The target is a bacterial helix-turn-helix domain protein, and the surface in question runs along a helix and across neighbouring strands and loops. The binder is an 86-residue minibinder. All structures and binding effects described here come from prediction, not measurement.

Target sequence: MNPDTQYLSHRLDAIEKKLDTLIQASAEREMNEWITTKDALALMSVSDRQLTRLISSGVIHGEAIRNVGTVKSPRYRYHRSRLLKQWLKRAPLPQ

Starting binder: SAIASILRKYVDYELEDIKDDDKIIEELQDPEFKKELVDNIIKNVLPMLPKKLRKYAEKPGNLASLKKYASSRIDEKLKEMLARNA

Folding the sequences together gives this model.
Amino acid sequence: MNPDTQYLSHRLDAIEKKLDTLIQASAEREMNEWITTKDALALMSVSDRQLTRLISSGVIHGEAIRNVGTVKSPRYRYHRSRLLKQWLKRAPLPQ
Amino acid sequence: SAIASILRKYVDYELEDIKDDDKIIEELQDPEFKKELVDNIIKNVLPMLPKKLRKYAEKPGNLASLKKYASSRIDEKLKEMLARNA
Repeated sequence: MNPDTQYLSHRLDAIEKKLDTLIQASAEREMNEWITTKDALALMSVSDRQLTRLISSGVIHGEAIRNVGTVKSPRYRYHRSRLLKQWLKRAPLPQ
Repeated sequence: SAIASILRKYVDYELEDIKDDDKIIEELQDPEFKKELVDNIIKNVLPMLPKKLRKYAEKPGNLASLKKYASSRIDEKLKEMLARNA
């Protein structure tokens, strides 16, 4: 094995480790976007009842809310950035 | 692997909230409940992965291995929770 091949192999290993670290950091940032109901209420400065109405009316929907529990024991999480985006763009309530 | 590390951190992160919840500790001992929880964990983790890595993880053999890994990590956390309460 010549020295250039060893050098390139070592550099590729180092690059792969860096990519793994960056992928993990990116996943951790996305994981941290998903907050509890308590934190969502605090973020929006609304009551639980107000958040429930925003969900039932469709203002908060889709990719801003997920169930991380089960159907029988639901545990809701809210995506911080998407939640705020939907709330700040909110339309008047239907009437 | 990066996939396994992300999955482990996600399981640990989601179970941290419930470590003192006796209802959830009881539910985790139910195999059907655990299976549904594992399925939900995988569903939530896969979109966090880059597309090529996600496609790799979604292959049936690899997916089964990730589900087994998640299930085992839940069992480890459950064992820790029960030991603390003993």

On the target, the helical part of this surface comprises D20, I23, Q24, A27, E28, E30, M31 and N32. The strands contribute R66, N67 and R77, and the loops add W34, T36, the stretch from V68 to S73, and R75. The starting binder has no reliably predicted position on the target.

## Variant 1: E36->I

Problem: E36->I puts a branched, nonpolar side chain in place of an acid in the binder's third helix. Going by predicted binding, should it be kept, cut or treated as indifferent?

Solution: Cut; predicted binding worsens. Neither version settles into a trustworthy position on the target, so no contacts can explain the drop. The starting binder stays in place.

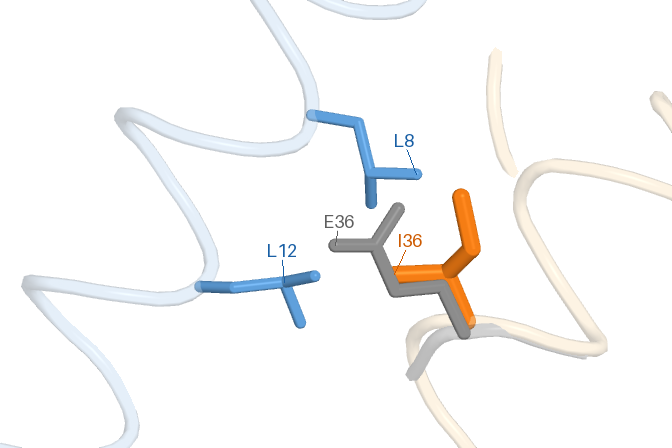
E36->I is shown near target L8 and L12, with the old binder laid onto the new pose, the old side chain in gray, the new one in orange and target residues in blue. Throughout, dashed lines are the polar contacts of just the one model drawn; the text goes by what most predictions agree on, which may be fewer bonds.

## Variant 2: S5->A, I6->T, N44->R and M48->F

Problem: This variant combines S5->A and I6->T in the binder's first helix with N44->R and M48->F in its third. Is it expected to bind better or worse than the starting binder?

Solution: Worse, by prediction. The mutations remove a hydroxyl, make a nonpolar position more polar, and add a positive charge and an aromatic ring. The placement remains uncertain, and no single mutation can be blamed. None is carried forward from this variant.

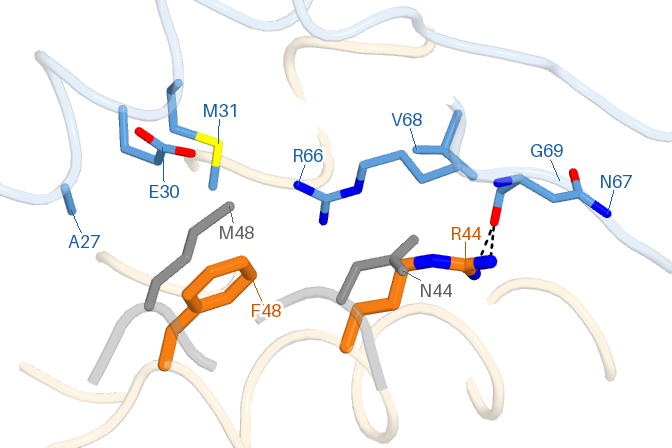
N44->R and M48->F are shown with target A27, E30, M31 and R66 through G69.

## Variant 3: E36->F

Problem: Is E36->F, which gives the binder's third helix an aromatic ring in place of an acid, predicted to improve on the starting binder?

Solution: No, it is a predicted step backward. Phenylalanine offers a broad face for packing, but there is still no dependable model of the complex to show whether it finds a partner. E36 stays.

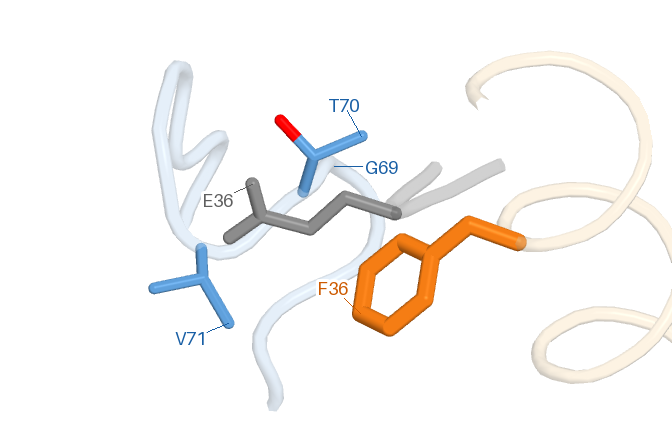
E36->F is shown beside target G69, T70 and V71.

## Variant 4: E36->R

Problem: E36->R reverses the charge at the same binder position. Does it leave predicted binding unchanged?

Solution: No, predicted binding goes down. Arginine is long and polar like glutamate, yet it does not serve as a substitute. With the binder's position unresolved before and after, the cause is unclear, and the mutation is dropped.

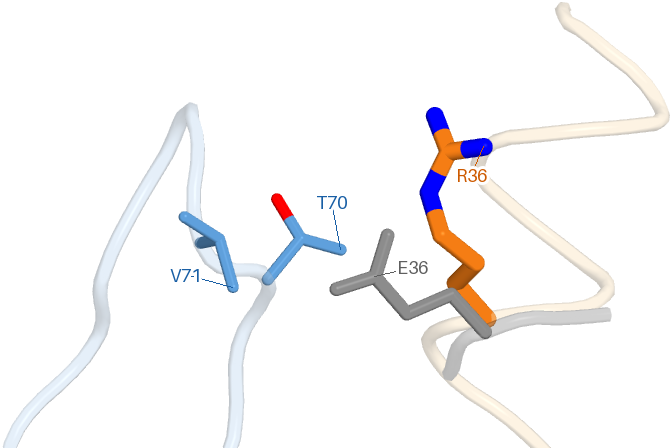
E36->R is shown beside target T70 and V71.

## Variant 5: E36->L

Problem: Does E36->L, which installs a nonpolar residue well suited to helices, hurt predicted binding?

Solution: Yes, it hurts predicted binding, and again no credible binding arrangement emerges. Aliphatic, aromatic and basic replacements all fall short of binder E36. This hints that the acid is useful, though these uncertain models cannot say how. The starting binder remains the best design so far.

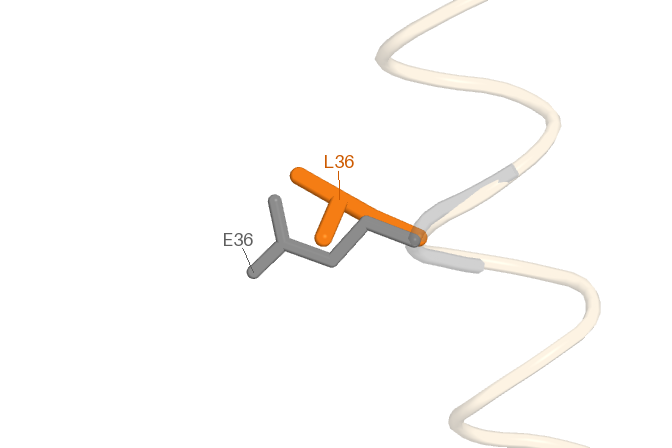
E36->L is shown with the old binder laid onto the new pose and no target residue close enough to draw.

## Variant 6: Y13->R

Problem: After Y13->R in its first helix, is the binder predicted to hold the target more or less avidly?

Solution: Far more avidly, the prediction suggests. The tyrosine version has no reliable placement, whereas the variant has a defined one. Binder R13 hydrogen-bonds to the backbone of target M31 and W34 and rests against M31.

Arginine has a flexible stem and a tip rich in hydrogen-bond donors, which suits exposed backbone carbonyls where a target helix gives way to a loop. These bonds plausibly anchor the binder. Y13->R is carried forward in the new best design so far.

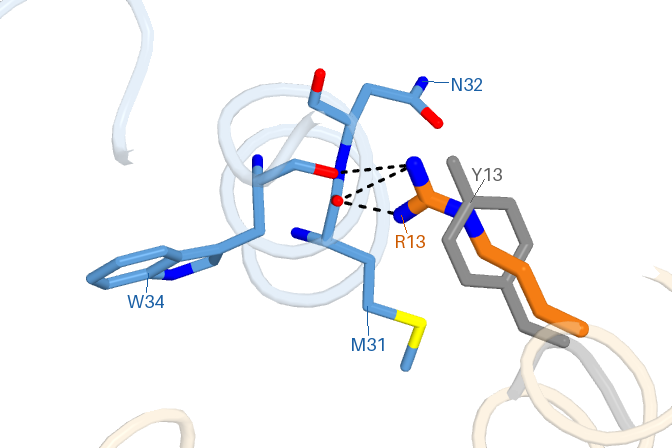
Y13->R is shown with target M31, N32 and W34.

## Variant 7: F33->Y

Problem: F33->Y adds a hydroxyl to a ring in the binder's third helix. What is the call on predicted binding: keep, cut or indifferent?

Solution: Keep; predicted binding improves. Binder F33 lies against T70 and S73 in the target's loop, while Y33 contacts only T70. Elsewhere, binder N44 gains a hydrogen bond to target R66, and binder E14 loses its salt bridge to target R77.

A more polar ring may suit this hydroxyl-bearing loop, but the tyrosine shows no hydrogen bond of its own to the target. The benefit could instead come from a small shift across the interface. The best design so far now carries R13 and Y33.

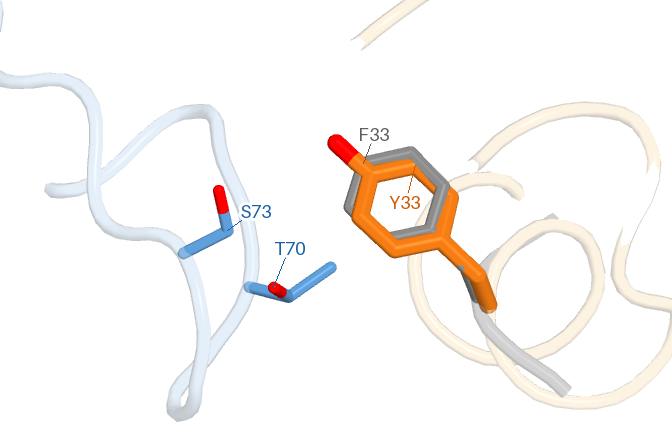
F33->Y is shown with target T70 and S73.

## Variant 8: M48->F

Problem: Is M48->F alone, in the binder's third helix, expected to bind better or worse than the best design so far?

Solution: Much worse, by prediction. Binder M48 nestles against A27, E30 and M31 on the target helix, and with phenylalanine the binder can no longer be placed reliably. Methionine can bend to fit a surface, so a rigid ring may be hard to accommodate with the rest of the binder as it stands. The variant is set aside.

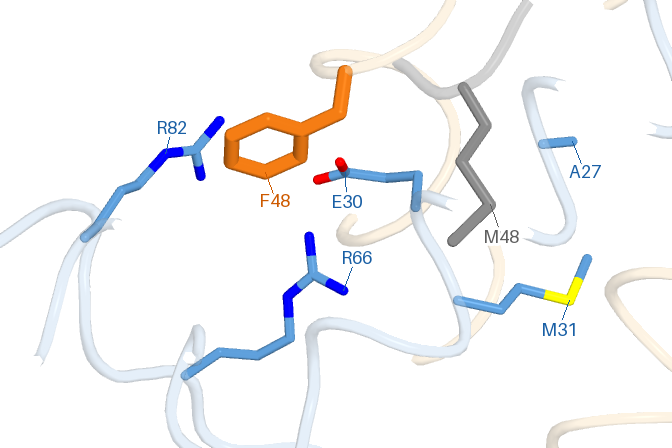
M48->F is shown on the earlier design's pose, with target A27, E30, M31, R66 and R82.

## Variant 9: K9->Y

Problem: Is K9->Y, in the binder's first helix, a predicted improvement on the best design so far?

Solution: No, it is a large predicted step backward. Binder K9 lies against target E28 and M31 and forms a salt bridge with E28. Tyrosine touches the same residues but cannot make the charge pair. Elsewhere, binder E36 gains contact with target V71, while binder L53 loses contact with target I23.

The missing charge is one candidate cause. Another is that the bulky ring shifts the binder, as the distant changes suggest. K9 stays.

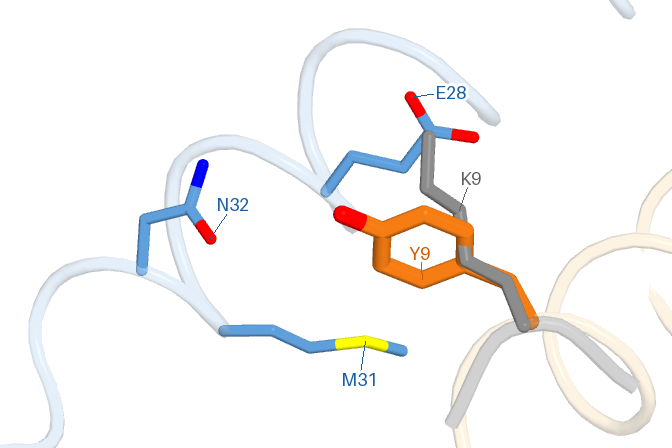
K9->Y is shown with target E28, M31 and N32.

## Variant 10: N44->Q

Problem: N44->Q lengthens an amide side chain in the binder's third helix by one carbon. Is predicted binding unchanged?

Solution: No, predicted binding goes down sharply. Binder N44 sits against target R66 and hydrogen-bonds to it. Glutamine does the same and also reaches target V68, while binder E14 regains its salt bridge to target R77.

These contacts do not explain the loss. The shorter amide may simply fit better beside the target strand, and added contacts evidently do not guarantee a better prediction. N44 is retained.

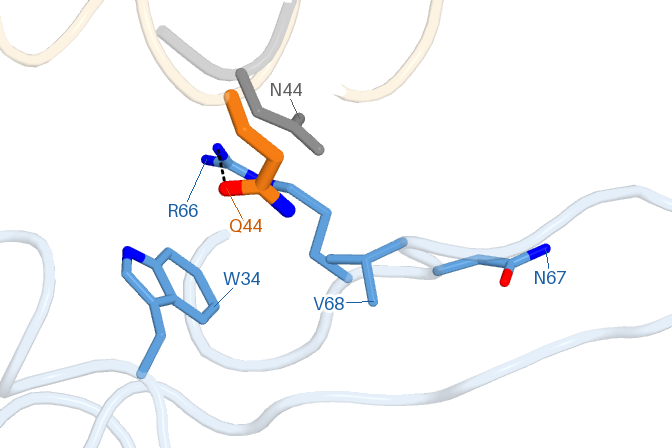
N44->Q is shown with target W34, R66, N67 and V68.

## Variant 11: E27->L

Problem: Does E27->L, in the binder's second helix, hurt predicted binding?

Solution: Yes, predicted binding suffers badly. Binder E27 hydrogen-bonds to S73 in the target's loop. A leucine side chain cannot make that bond, and the variant has no dependable position on the target. The polar link may help hold the binder against the loop, and E27 stays.

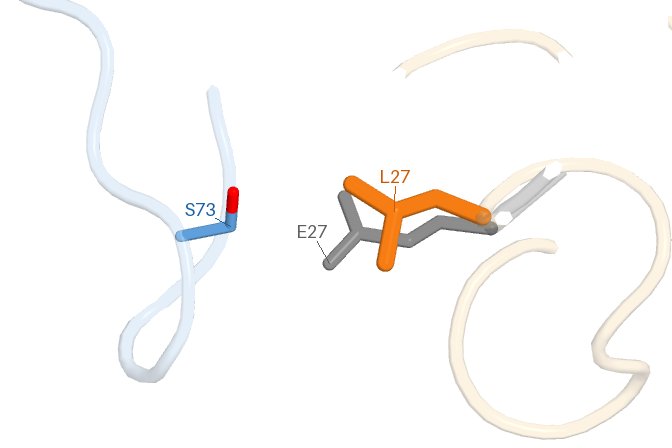
E27->L is shown on the earlier design's pose, beside target S73.

## Variant 12: E27->H

Problem: With E27->H at the same position, is the binder expected to bind more or less avidly than the best design so far?

Solution: Less avidly, the prediction suggests. The hydrogen bond from binder E27 to target S73 gives way to a glancing contact. Histidine is polar, which may be why it costs less than leucine, but its ring seems unable to match glutamate's reach and geometry. The mutation is dropped.

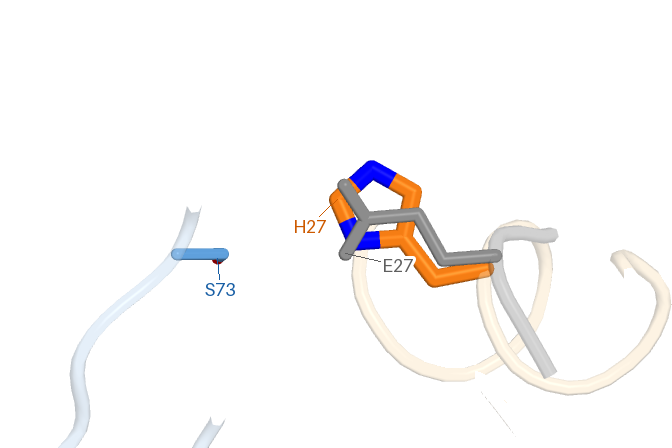
E27->H is shown beside target S73.

## Variant 13: K9->Q

Problem: K9->Q puts a neutral, flexible side chain in the binder's first helix. On predicted binding, is it keep, cut or indifferent?

Solution: Indifferent; predicted binding is about flat. Glutamine maintains contact with target M31 but gives up both the packing and the salt bridge that binder K9 has with target E28.

That salt bridge therefore looks dispensable, and tyrosine's large penalty more likely reflects its bulk or rigidity than the loss of charge. With no gain, the best design so far keeps K9.

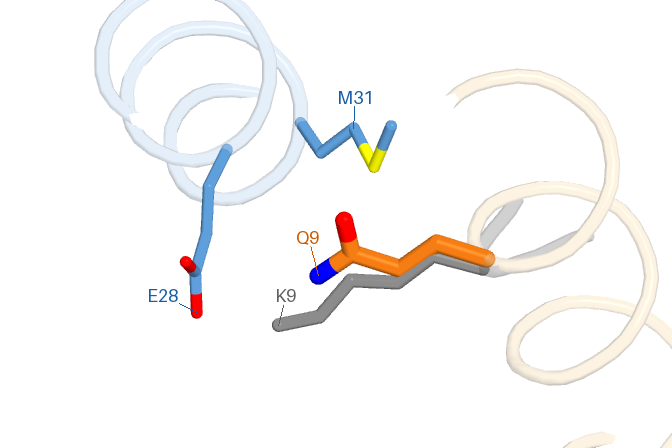
K9->Q is shown with target E28 and M31.

## Variant 14: E14->A, E27->L, L37->A and N44->H

Problem: This variant has E14->A in the binder's first helix, E27->L in its second, and L37->A and N44->H in its third. Is predicted binding better or worse than for the best design so far?

Solution: Far worse, by prediction. Beforehand, binder E14 forms a salt bridge with target R75, and binder E27 hydrogen-bonds to target S73. Binder L37 grazes target V68 and R75, and binder N44 touches and hydrogen-bonds to target R66. Afterward, the binder's placement is unreliable.

E27->L alone already causes a large drop, so it could account for this one. The effects of the other mutations cannot be separated, and all are discarded.

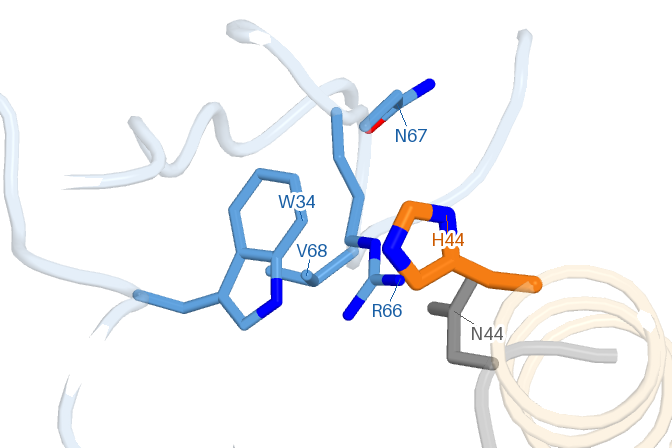
N44->H is shown on the earlier design's pose, with target W34, R66, N67 and V68.

## Variant 15: I6->K

Problem: Is I6->K, in the binder's first helix, predicted to improve on the best design so far?

Solution: No, it is a major predicted setback. Binder I6 fits against I23, Q24, A27 and M31, a largely nonpolar face of the target helix. With lysine, no convincing arrangement of the complex remains. Burying a charge there is probably costly, and isoleucine's compact packing is lost too. I6 stays.

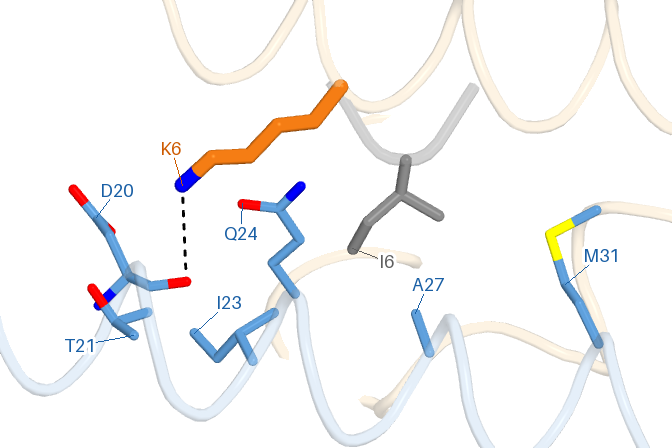
I6->K is shown with target D20, T21, I23, Q24, A27 and M31.

## Variant 16: A2->V, S5->N, I18->V and M48->F

Problem: A2->V, S5->N and I18->V in the binder's first helix come together with M48->F in its third. Do they leave predicted binding unchanged?

Solution: No, predicted binding goes up. Binder V2 keeps alanine's contact with target D20 and also reaches I23. Binder N5 only brushes target Q24, which serine lay against, and binder V18 meets target R75 as isoleucine did. Binder F48 covers target A27, E30 and M31 like methionine, and extends to W34.

Elsewhere, binder E14 regains its salt bridge to target R77, and binder L37 meets target G69. The hydrogen bond between binder N44 and target R66 now involves backbone, and binder I6 loses contact with target I23.

No single mutation can take the credit. M48->F alone is strongly unfavorable on the same background, so its companions may let the binder settle in a way that accommodates the ring. All four are carried forward.

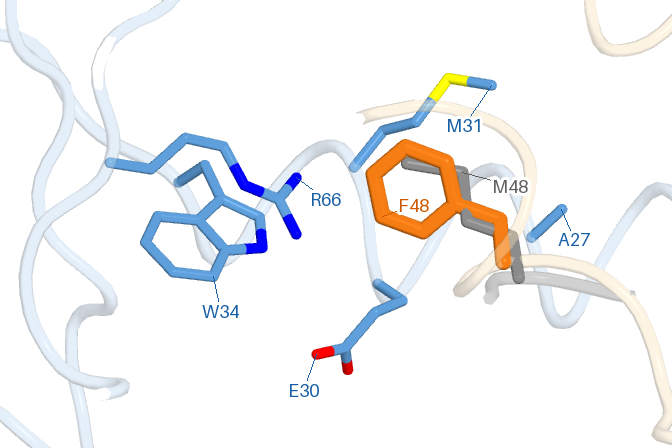
M48->F is shown with target A27, E30, M31, W34 and R66.

## The resulting design

Variant 16 is the best design overall, carrying A2->V, S5->N, Y13->R, I18->V, F33->Y and M48->F. It is predicted to bind far better than the starting binder, and its interface is modelled with confidence.

Final binder: SVIANILRKYVDRELEDVKDDDKIIEELQDPEYKKELVDNIIKNVLPFLPKKLRKYAEKPGNLASLKKYASSRIDEKLKEMLARNA

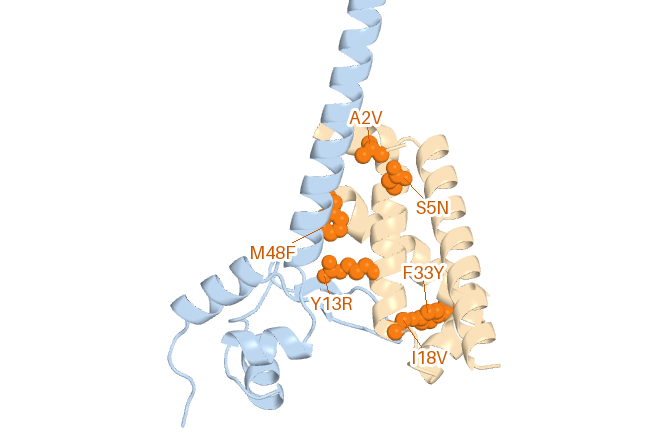
The whole final complex is shown with the target in pale blue, the binder in pale orange and the side chains that differ from the start as orange spheres.

## What this target wants from a binder

Along the target helix, the predictions favor nonpolar packing over I23, A27 and M31, supplied by binder V2, I6, Y10, F48, P50 and L53. They most clearly favor arginine at binder position 13, bonding to the backbone of target M31 and W34. Position 9 accepts flexible lysine or glutamine, while phenylalanine at 48 is favored only alongside other mutations.

Along the target's strands and loops, the predictions favor well-placed polar groups. These include glutamate at binder position 27 for target S73 and a short amide at 44 beside target R66 and N67. Tyrosine is preferred to phenylalanine at binder position 33, against target T70. In the final model, binder E36 and N40 hydrogen-bond to the target's backbone, binder E14 pairs with target R75 and R77, and binder D17 pairs with R77, although N40, E14 and D17 are never changed on their own.

The predictions argue against lysine at binder position 6, a bulky ring at 9, leucine or histidine at 27 and a longer amide at 44. They also disfavor replacing E36, though that evidence comes from binders with no reliable placement.